# Side-chain swaps in an antibody against a bacterial type III effector

This site on a bacterial type III effector sets aromatic rings among acidic and other polar side chains. An antibody must cover the nonpolar surface while compensating the polar groups that lose contact with water. All structures and binding outcomes here are computed, with none measured experimentally.

Target: MPITTFINKVKTNQSVSFDDTMHIINEHYQYTPTTFSNGLGDNSVTNAAGSNEGSCKIFAFAQLNQLDQQHTLNLFGDFYHQDVLNDPDGNDHQNIRNFMQYGWEGIQFSETNSLRLK

Starting antibody: VH: QVQLQQSGPRLVRPSQTLSLTCAISGDSVTSKSAIWSWIRQSPSRGLEWLGRTFLRSDWSNDYAVSVKSRITVNPDTSRNQFTLQLNSVTPEDTALYYCARIPRMDVDDTQPPEFYWGQGTLVTVSS VL: QSALTQPASVSGSPGQSITISCTGTSSDDVSMDFVNWYQQHPDKAPKVLLYEVSKRLSGVSSRFSGSKSGNTASLTISGLQAEDQADYHCSSSTSSNTYVFGGGTKLTVL

A model of the two together, with the target as the first chain:
């Protein structure tokens, strides 16, 4: 599937799975592990390069394609829609939970080249 | 340290229900990092995934299309185990049955994935 | 028919490298990004070697490696040894939240 077709699917609120998102990213981009922070102030979490690669890929992809907070959350599929939304007091998927609270203002990459088009 | 111990009958008559149990030690059936699965193996079809149960906010189940109308996989939190029920069996259900723990990955890496398989139970469906 | 296709058998001599393929059908319902590889010796349960195409589990020899190109995942065994003689299976997830296995490959070490 072309990137533009997938982005249009996401922007029109059509359902996508986490596997769909990973497939689009891995098919079209060369990934370089990158450090990024998520959240603001005392609640900020630093993700070391090579850790939390699902979140790293999703936030980098969504930033490159200028997706808003909600469309970006939808890229996580059932990790967001089931695990996080149905368990608001849970402590799993911390990058999703921080991004729900702080949005794009809380996302900072150490380098801008995590994903490069093939 | 995690062990999966299977129990259940080795001979089942056609049209009856095949019931197997997988007892868990070293982990909890309620672990949110685990997916509890049933897989069978026969010479003619090789490995065949049958279904799973796992805990999200509530219990979720998924079943292979080929058996979906006949299968149930249930957790048993009081005994720390999970079960397979396969209704209306035929000789084509003769197979070596495995239970397995498949890791349910967090989007964010927290621990190495852990896979465990039971010892297998050979079930023959015959008159 | 399985949604994942493997060759029925492969063979090699000690010290050689061999590759076992696992090809998804042209259907969109099998994810090749999450292929696992299993080794199974006679009378034993399958043992996971690789997950997510190329990631080795702890304790798995670096002689085992995995890759993907297009709709085909590959398991490569270098420095082939007699104990590598076994059945090898691939698996992956589907878009309908199910799992599928390939038909399996018998490796003979000559």
């Amino acid at each position: 599937m072309p990137i533009t077709t997938f982005i249009n699917k996401v922007k029109t609120n059509q359902s996508v799975s986490f596997d769909d998102t990973m497939h689009i990213i891995n098919e079209h981009y060369q990934y370089t592990p990158t450090t990024f922070s998520n959240g603001l102030g005392d609640n900020s979490v630093t993700n070391a390069a090579g850790s939390n690669e699902g979140s790293c890929k999703i936030f980098a992809f969504a930033q490159l394609n200028q997706l808003d907070q909600q469309h970006t959350l939808n890229l996580f599929g059932d990790f967001y829609h089931q695990d996080v939304l149905n368990d608001p007091d849970g402590n799993d998927h911390q990058n999703i939970r921080n991004f729900m609270q702080y949005g794009w203002e809380g996302i900072q990459f150490s380098e801008t080249n995590s994903l490069r088009l093939k | 340290q995690v062990q999966l111990q299977q129990s259940g009958p080795r001979l089942v008559r056609p049209s009856q229900t095949l019931s197997l149990t997988c007892a868990i030690s070293g982990d909890s059936v309620t672990s949110k990092s685990a997916i509890w699965s049933w897989i069978r193996q026969s010479p003619s079809r090789g490995l065949e995934w049958l279904g799973r149960t796992f805990l999200r906010s509530d219990w979720s189940n998924d079943y292979a299309v080929s058996v979906k109308s006949r299968i149930t996989v249930n957790p048993d939190t009081s005994r720390n185990q999970f079960t397979l029920q396969l209704n209306s069996v035929t000789p084509e259900d003769t197979a070596l049955y495995y239970c397995a723990r498949i890791p349910r990955m967090d989007v964010d890496d927290t621990q190495p994935p852990e896979f465990y398989w039971g010892q297998g139970t050979l079930v023959t469906v015959s008159s | 028919q399985s949604a994942l296709t493997q060759p029925a058998s492969v063979s090699g001599s000690p010290g050689q490298s061999i590759t076992i393929s696992c090809t998804g059908t042209s259907s969109d319902d099998v994810s090749m990004d999450f292929v696992n590889w299993y080794q199974q010796h006679p009378d034993k349960a399958p043992k996971v070697l690789l997950y997510e195409v190329s990631k080795r589990l702890s304790g798995v020899s670096s002689r085992f490696s995995g890759s993907k190109s297009g709709n085909t995942a590959s398991l490569t065994i270098s420095g082939l040894q007699a104990e590598d003689q076994a059945d090898y299976h691939c698996s992956s997830s589907t878009s309908s939240n199910t799992y599928v296995f390939g038909g399996g490959t018998k490796l003979t070490v000559l």

Numbering is sequential along each chain, and antibody residues are marked VH or VL. Each variant is built on and compared with the template, the best design so far.

## VH V107P

Replacing valine with proline in CDR-H3 is predicted to improve binding. The valine lies against target F18, G54, S55, F76 and F79. Proline keeps the aromatic contacts and adds backbone hydrogen bonds with target G54 and S55, although neighbouring VH D106 loses its hydrogen bonds to target H93.

Because proline's ring restricts the backbone, it may hold the loop in a shape that suits this pocket. The swap enters the template.

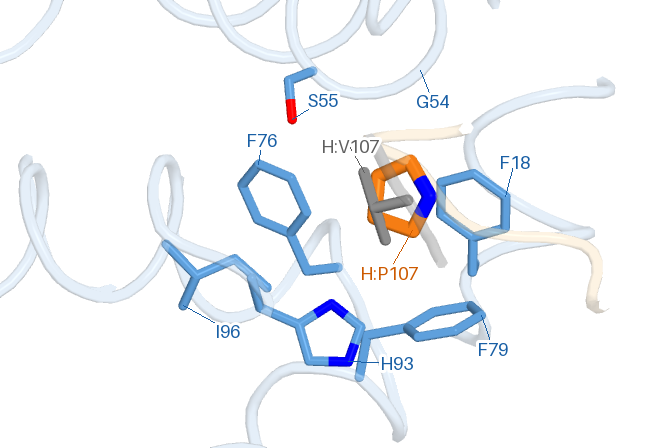
VH V107P among target F18, G54, S55, F76 and F79, with the old side chain gray, the new one orange and target residues blue. The close-ups each come from a single predicted structure, whose polar contacts are dashed; the text goes by what most predictions agree on, which may be fewer bonds.

## VH D106M

Methionine at the preceding position comes out far ahead in the prediction. Both it and the original aspartate rest against target F79, and VH D109 now makes a backbone hydrogen bond to target N52.

The likely advantage is chemical: burying a carboxylate beside an aromatic ring is costly, whereas flexible, nonpolar methionine suits that setting. This swap is also carried forward.

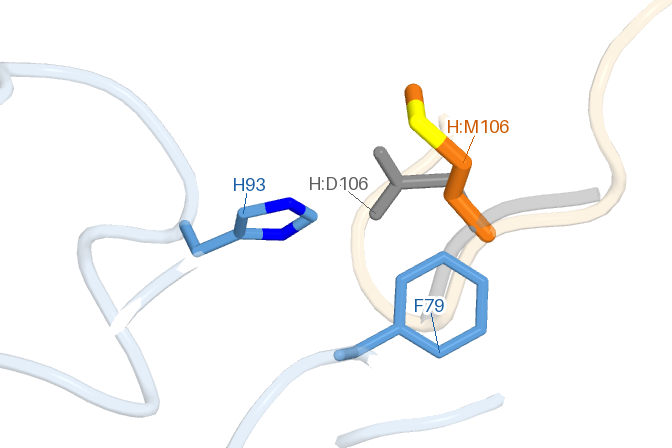
VH D106M beside target F79 and H93.

## VH P107L

With leucine replacing proline, the antibody is far less likely to bind, by the model. Leucine still meets the target's phenylalanines and reaches target I96, but the backbone hydrogen bonds to target G54 and S55 disappear. VH R104 and M106 also lose contact with target F79. Extra bulk seems a poor trade for loop geometry, and proline stays.

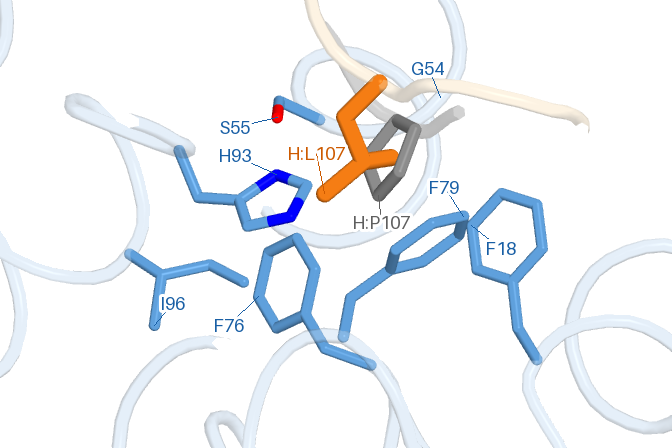
VH P107L among target F18, G54, S55, F76, F79 and I96.

## VH D109N

Turning this CDR-H3 aspartate into asparagine leaves predicted binding about the same. Either residue hydrogen-bonds to target N52 through its own backbone, which may explain why the charge matters little. The template is unchanged.

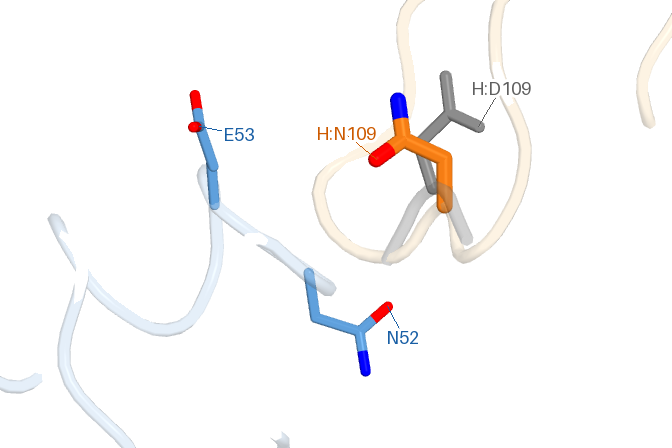
VH D109N near target N52 and E53.

## VH M106D / VL D33Y

Restoring the CDR-H3 aspartate while placing tyrosine in CDR-L1 is predicted to impair binding greatly. The tyrosine gives up VL D33's hydrogen bond to target H23, but spreads across target H23, N26 and E27 and bonds to the backbone there. VH D106 puts a charge back against target F79, and VH D109 loses its bond to target N52.

Given the earlier single swap, losing methionine probably contributes, but tyrosine's own effect is unresolved. Neither swap is kept.

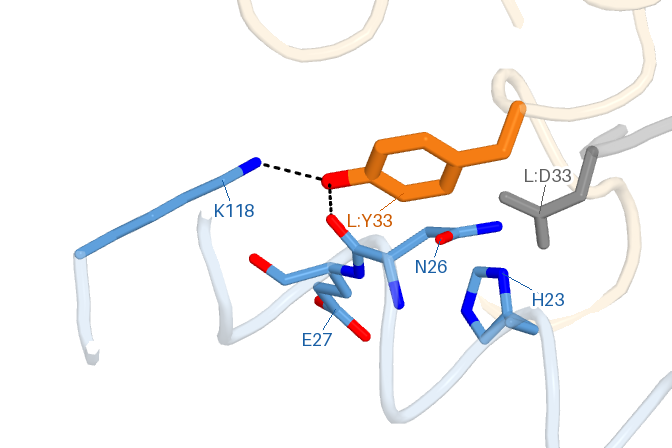
VL D33Y with target H23, N26, E27 and K118.

## VH R56K

Lysine in place of this CDR-H2 arginine comes out far behind in the prediction. Arginine lies along target Q82 and forms a salt bridge with target D83, while lysine pairs with target D78 instead. Elsewhere, VH D108 loses a hydrogen bond to the backbone of target N95.

Positive charge alone apparently cannot substitute for arginine's reach and broad guanidinium group in this pose. The template retains arginine.

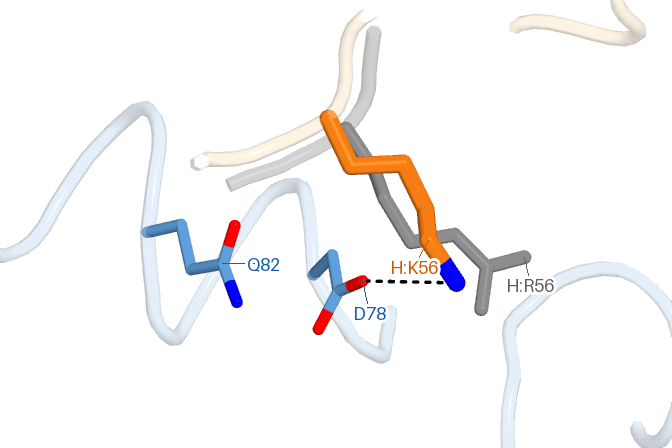
VH R56K near target D78 and Q82, with the old binder superimposed on the new pose.

## VH R104W

Tryptophan at this CDR-H3 position is predicted to impair binding. Like arginine it touches target F79, but it cannot form the salt bridge to target D83, and VH P107 loses contact with target G54. Either the missing charge or the bulky ring could be responsible. The variant is set aside.

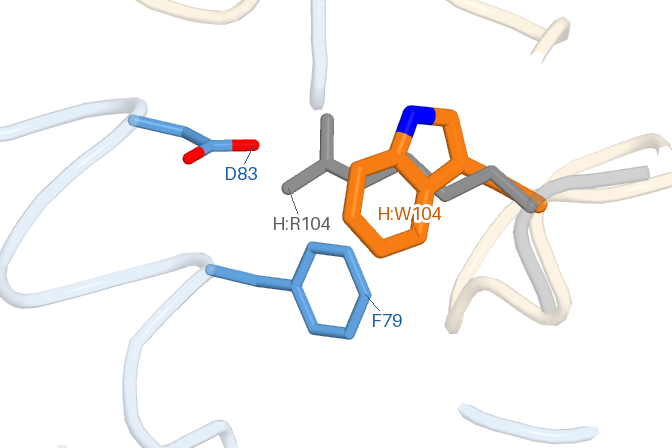
VH R104W beside target F79 and D83.

## VH R56A/D108Q

Alanine in CDR-H2 together with glutamine in CDR-H3 comes out roughly level in the prediction. Alanine only grazes the target, giving up arginine's salt bridge to target D83. Glutamine lacks aspartate's hydrogen bond to target S55, but still bonds to target N95 and reaches the backbone of target Q94.

The antibody also shifts, and VH K32 trades target D87 and D92 for D78 and D83. That may compensate for the missing arginine, so neither swap can be assumed harmless alone. The template stands.

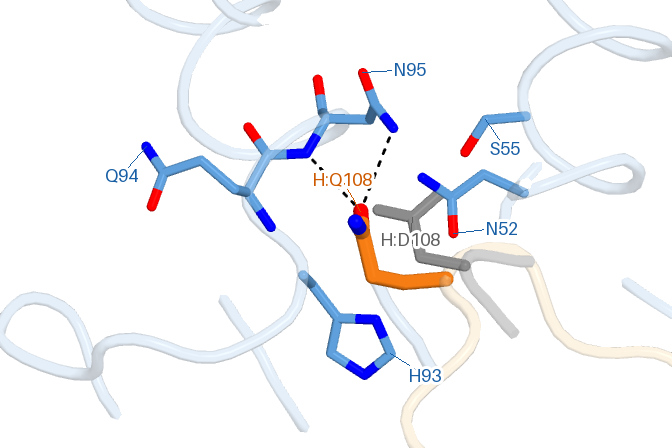
VH D108Q among target N52, S55, H93, Q94 and N95.

## VH M105L

By the model, leucine at this CDR-H3 position makes binding about as likely as before. Methionine merely brushes target F18 and F79, and leucine sits just as loosely by target D19 and F79. With so little contact to alter, a neutral result is plausible. Methionine remains.

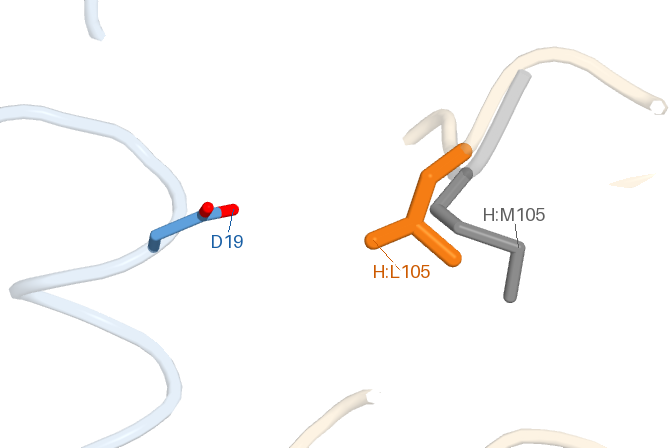
VH M105L near target D19.

## VH S60N / VL S31R

Asparagine in CDR-H2 combined with arginine in CDR-L1 comes out ahead in the prediction. VL S31 scarcely reaches target D19, whereas the longer arginine lies against target D20 and H23 and forms a salt bridge with that aspartate. VH position 60 makes no consistent contact before or after. Elsewhere, VH M105 settles against target F18 and VH S57 bonds to target Q82, while VH K32 loses its salt bridges.

The new charge pair is a plausible contributor, but no variant separates the swaps. Both join the template.

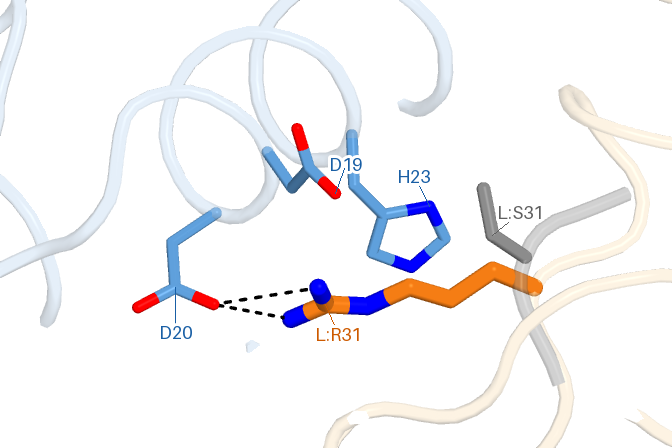
VL S31R with target D19, D20 and H23, with the old binder superimposed on the new pose.

## VH S57K/R104K

Lysines in CDR-H2 and CDR-H3 make little difference to predicted binding. VH K57 rests on target N86, replacing serine's hydrogen bonds to target Q82 and N86. VH K104 loses arginine's contact with target F79, while VH R56 gains contact with that ring, perhaps offsetting the loss. Neither lysine is adopted.

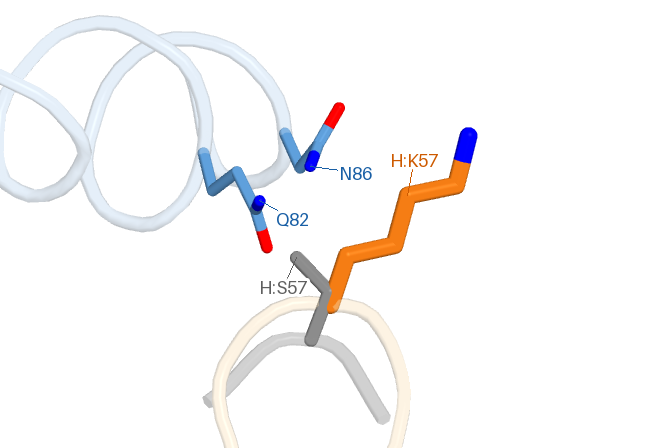
VH S57K beside target Q82 and N86.

## VH M105W/M106Y

Exchanging both CDR-H3 methionines for aromatics makes the antibody less likely to bind, by the model. Tryptophan covers target F18, D19 and M22 as methionine does, and tyrosine keeps target F79 while adding H93.

These local contacts do not explain the decline. Rigid rings may disturb the wider fit, since VL K55 loses a salt bridge to target E53 and VH S57 a hydrogen bond to target Q82. The methionines stay.

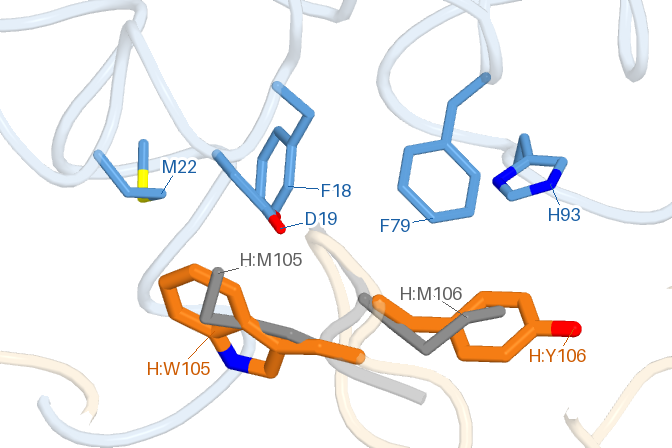
VH M105W/M106Y among target F18, D19, M22, F79 and H93.

## VH P107L on the updated template

Leucine is again predicted to impair binding greatly. This time it keeps the backbone bond to target G54 and touches target H93 and I96. As before, however, proline's backbone bond to target S55 is lost and VH M106 leaves target F79. The repetition suggests that proline helps position its neighbour, and the template keeps it.

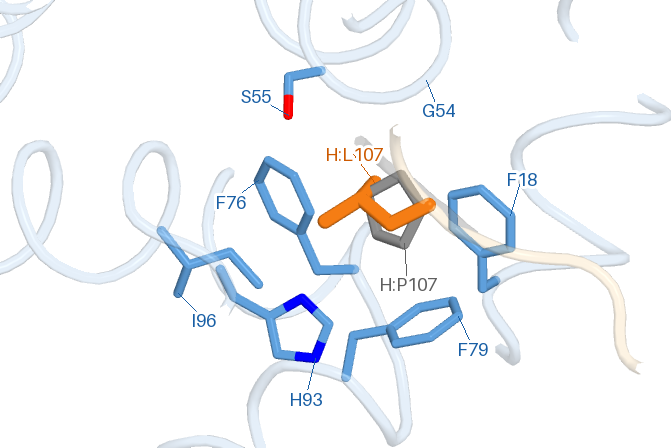
VH P107L with target F18, G54, S55, F76, F79, H93 and I96.

## VH D108N

Asparagine in place of this CDR-H3 aspartate falls behind in the prediction. It still hydrogen-bonds to target S55 and N95, though it fits less closely against the latter. A carboxylate may accept stronger hydrogen bonds here than an amide does. Glutamine's level result involves a second swap and a shifted pose, so it is not directly comparable. Aspartate stays.

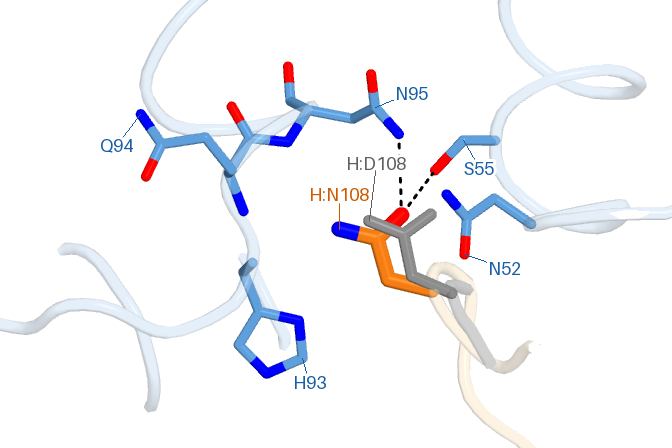
VH D108N among target N52, S55, H93, Q94 and N95.

## VH S60N/D106M/V107P / VL S31R

The best design overall carries these four swaps and comes out far ahead of the starting antibody in the prediction, with a confidently modelled interface.

Final antibody: VH: QVQLQQSGPRLVRPSQTLSLTCAISGDSVTSKSAIWSWIRQSPSRGLEWLGRTFLRSDWNNDYAVSVKSRITVNPDTSRNQFTLQLNSVTPEDTALYYCARIPRMMPDDTQPPEFYWGQGTLVTVSS VL: QSALTQPASVSGSPGQSITISCTGTSSDDVRMDFVNWYQQHPDKAPKVLLYEVSKRLSGVSSRFSGSKSGNTASLTISGLQAEDQADYHCSSSTSSNTYVFGGGTKLTVL

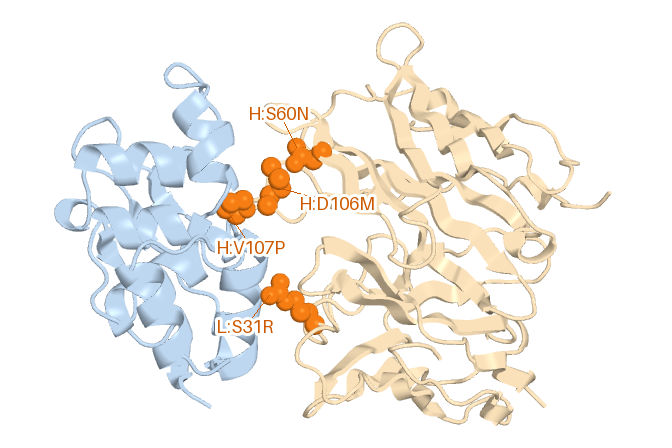
The final complex, with the target pale blue, the antibody pale orange and side chains that differ from the start as orange spheres.

## What this target wants from a binder

The predictions favor an interface centred on CDR-H3. VH P107 sits among target F18, F76 and F79 and bonds to the backbone of target G54 and S55. Beside it, the preferred residues are flexible, nonpolar VH M106 against target F79 and acidic VH D108 facing target S55 and N95.

Around this core, the favored design pairs arginines with acids: VH R56 with target D83, and VL R31 with target D20, although the latter's benefit is seen only alongside VH S60N. Conservative swaps at VH 105 and 109 appear tolerated.

The predictions argue against aspartate at VH 106, leucine at VH 107, tryptophan at VH 104 and paired aromatics at VH 105 and 106. They also disfavor the seemingly mild VH R56K and D108N, so a side chain that matches only the charge or only the shape may not suffice.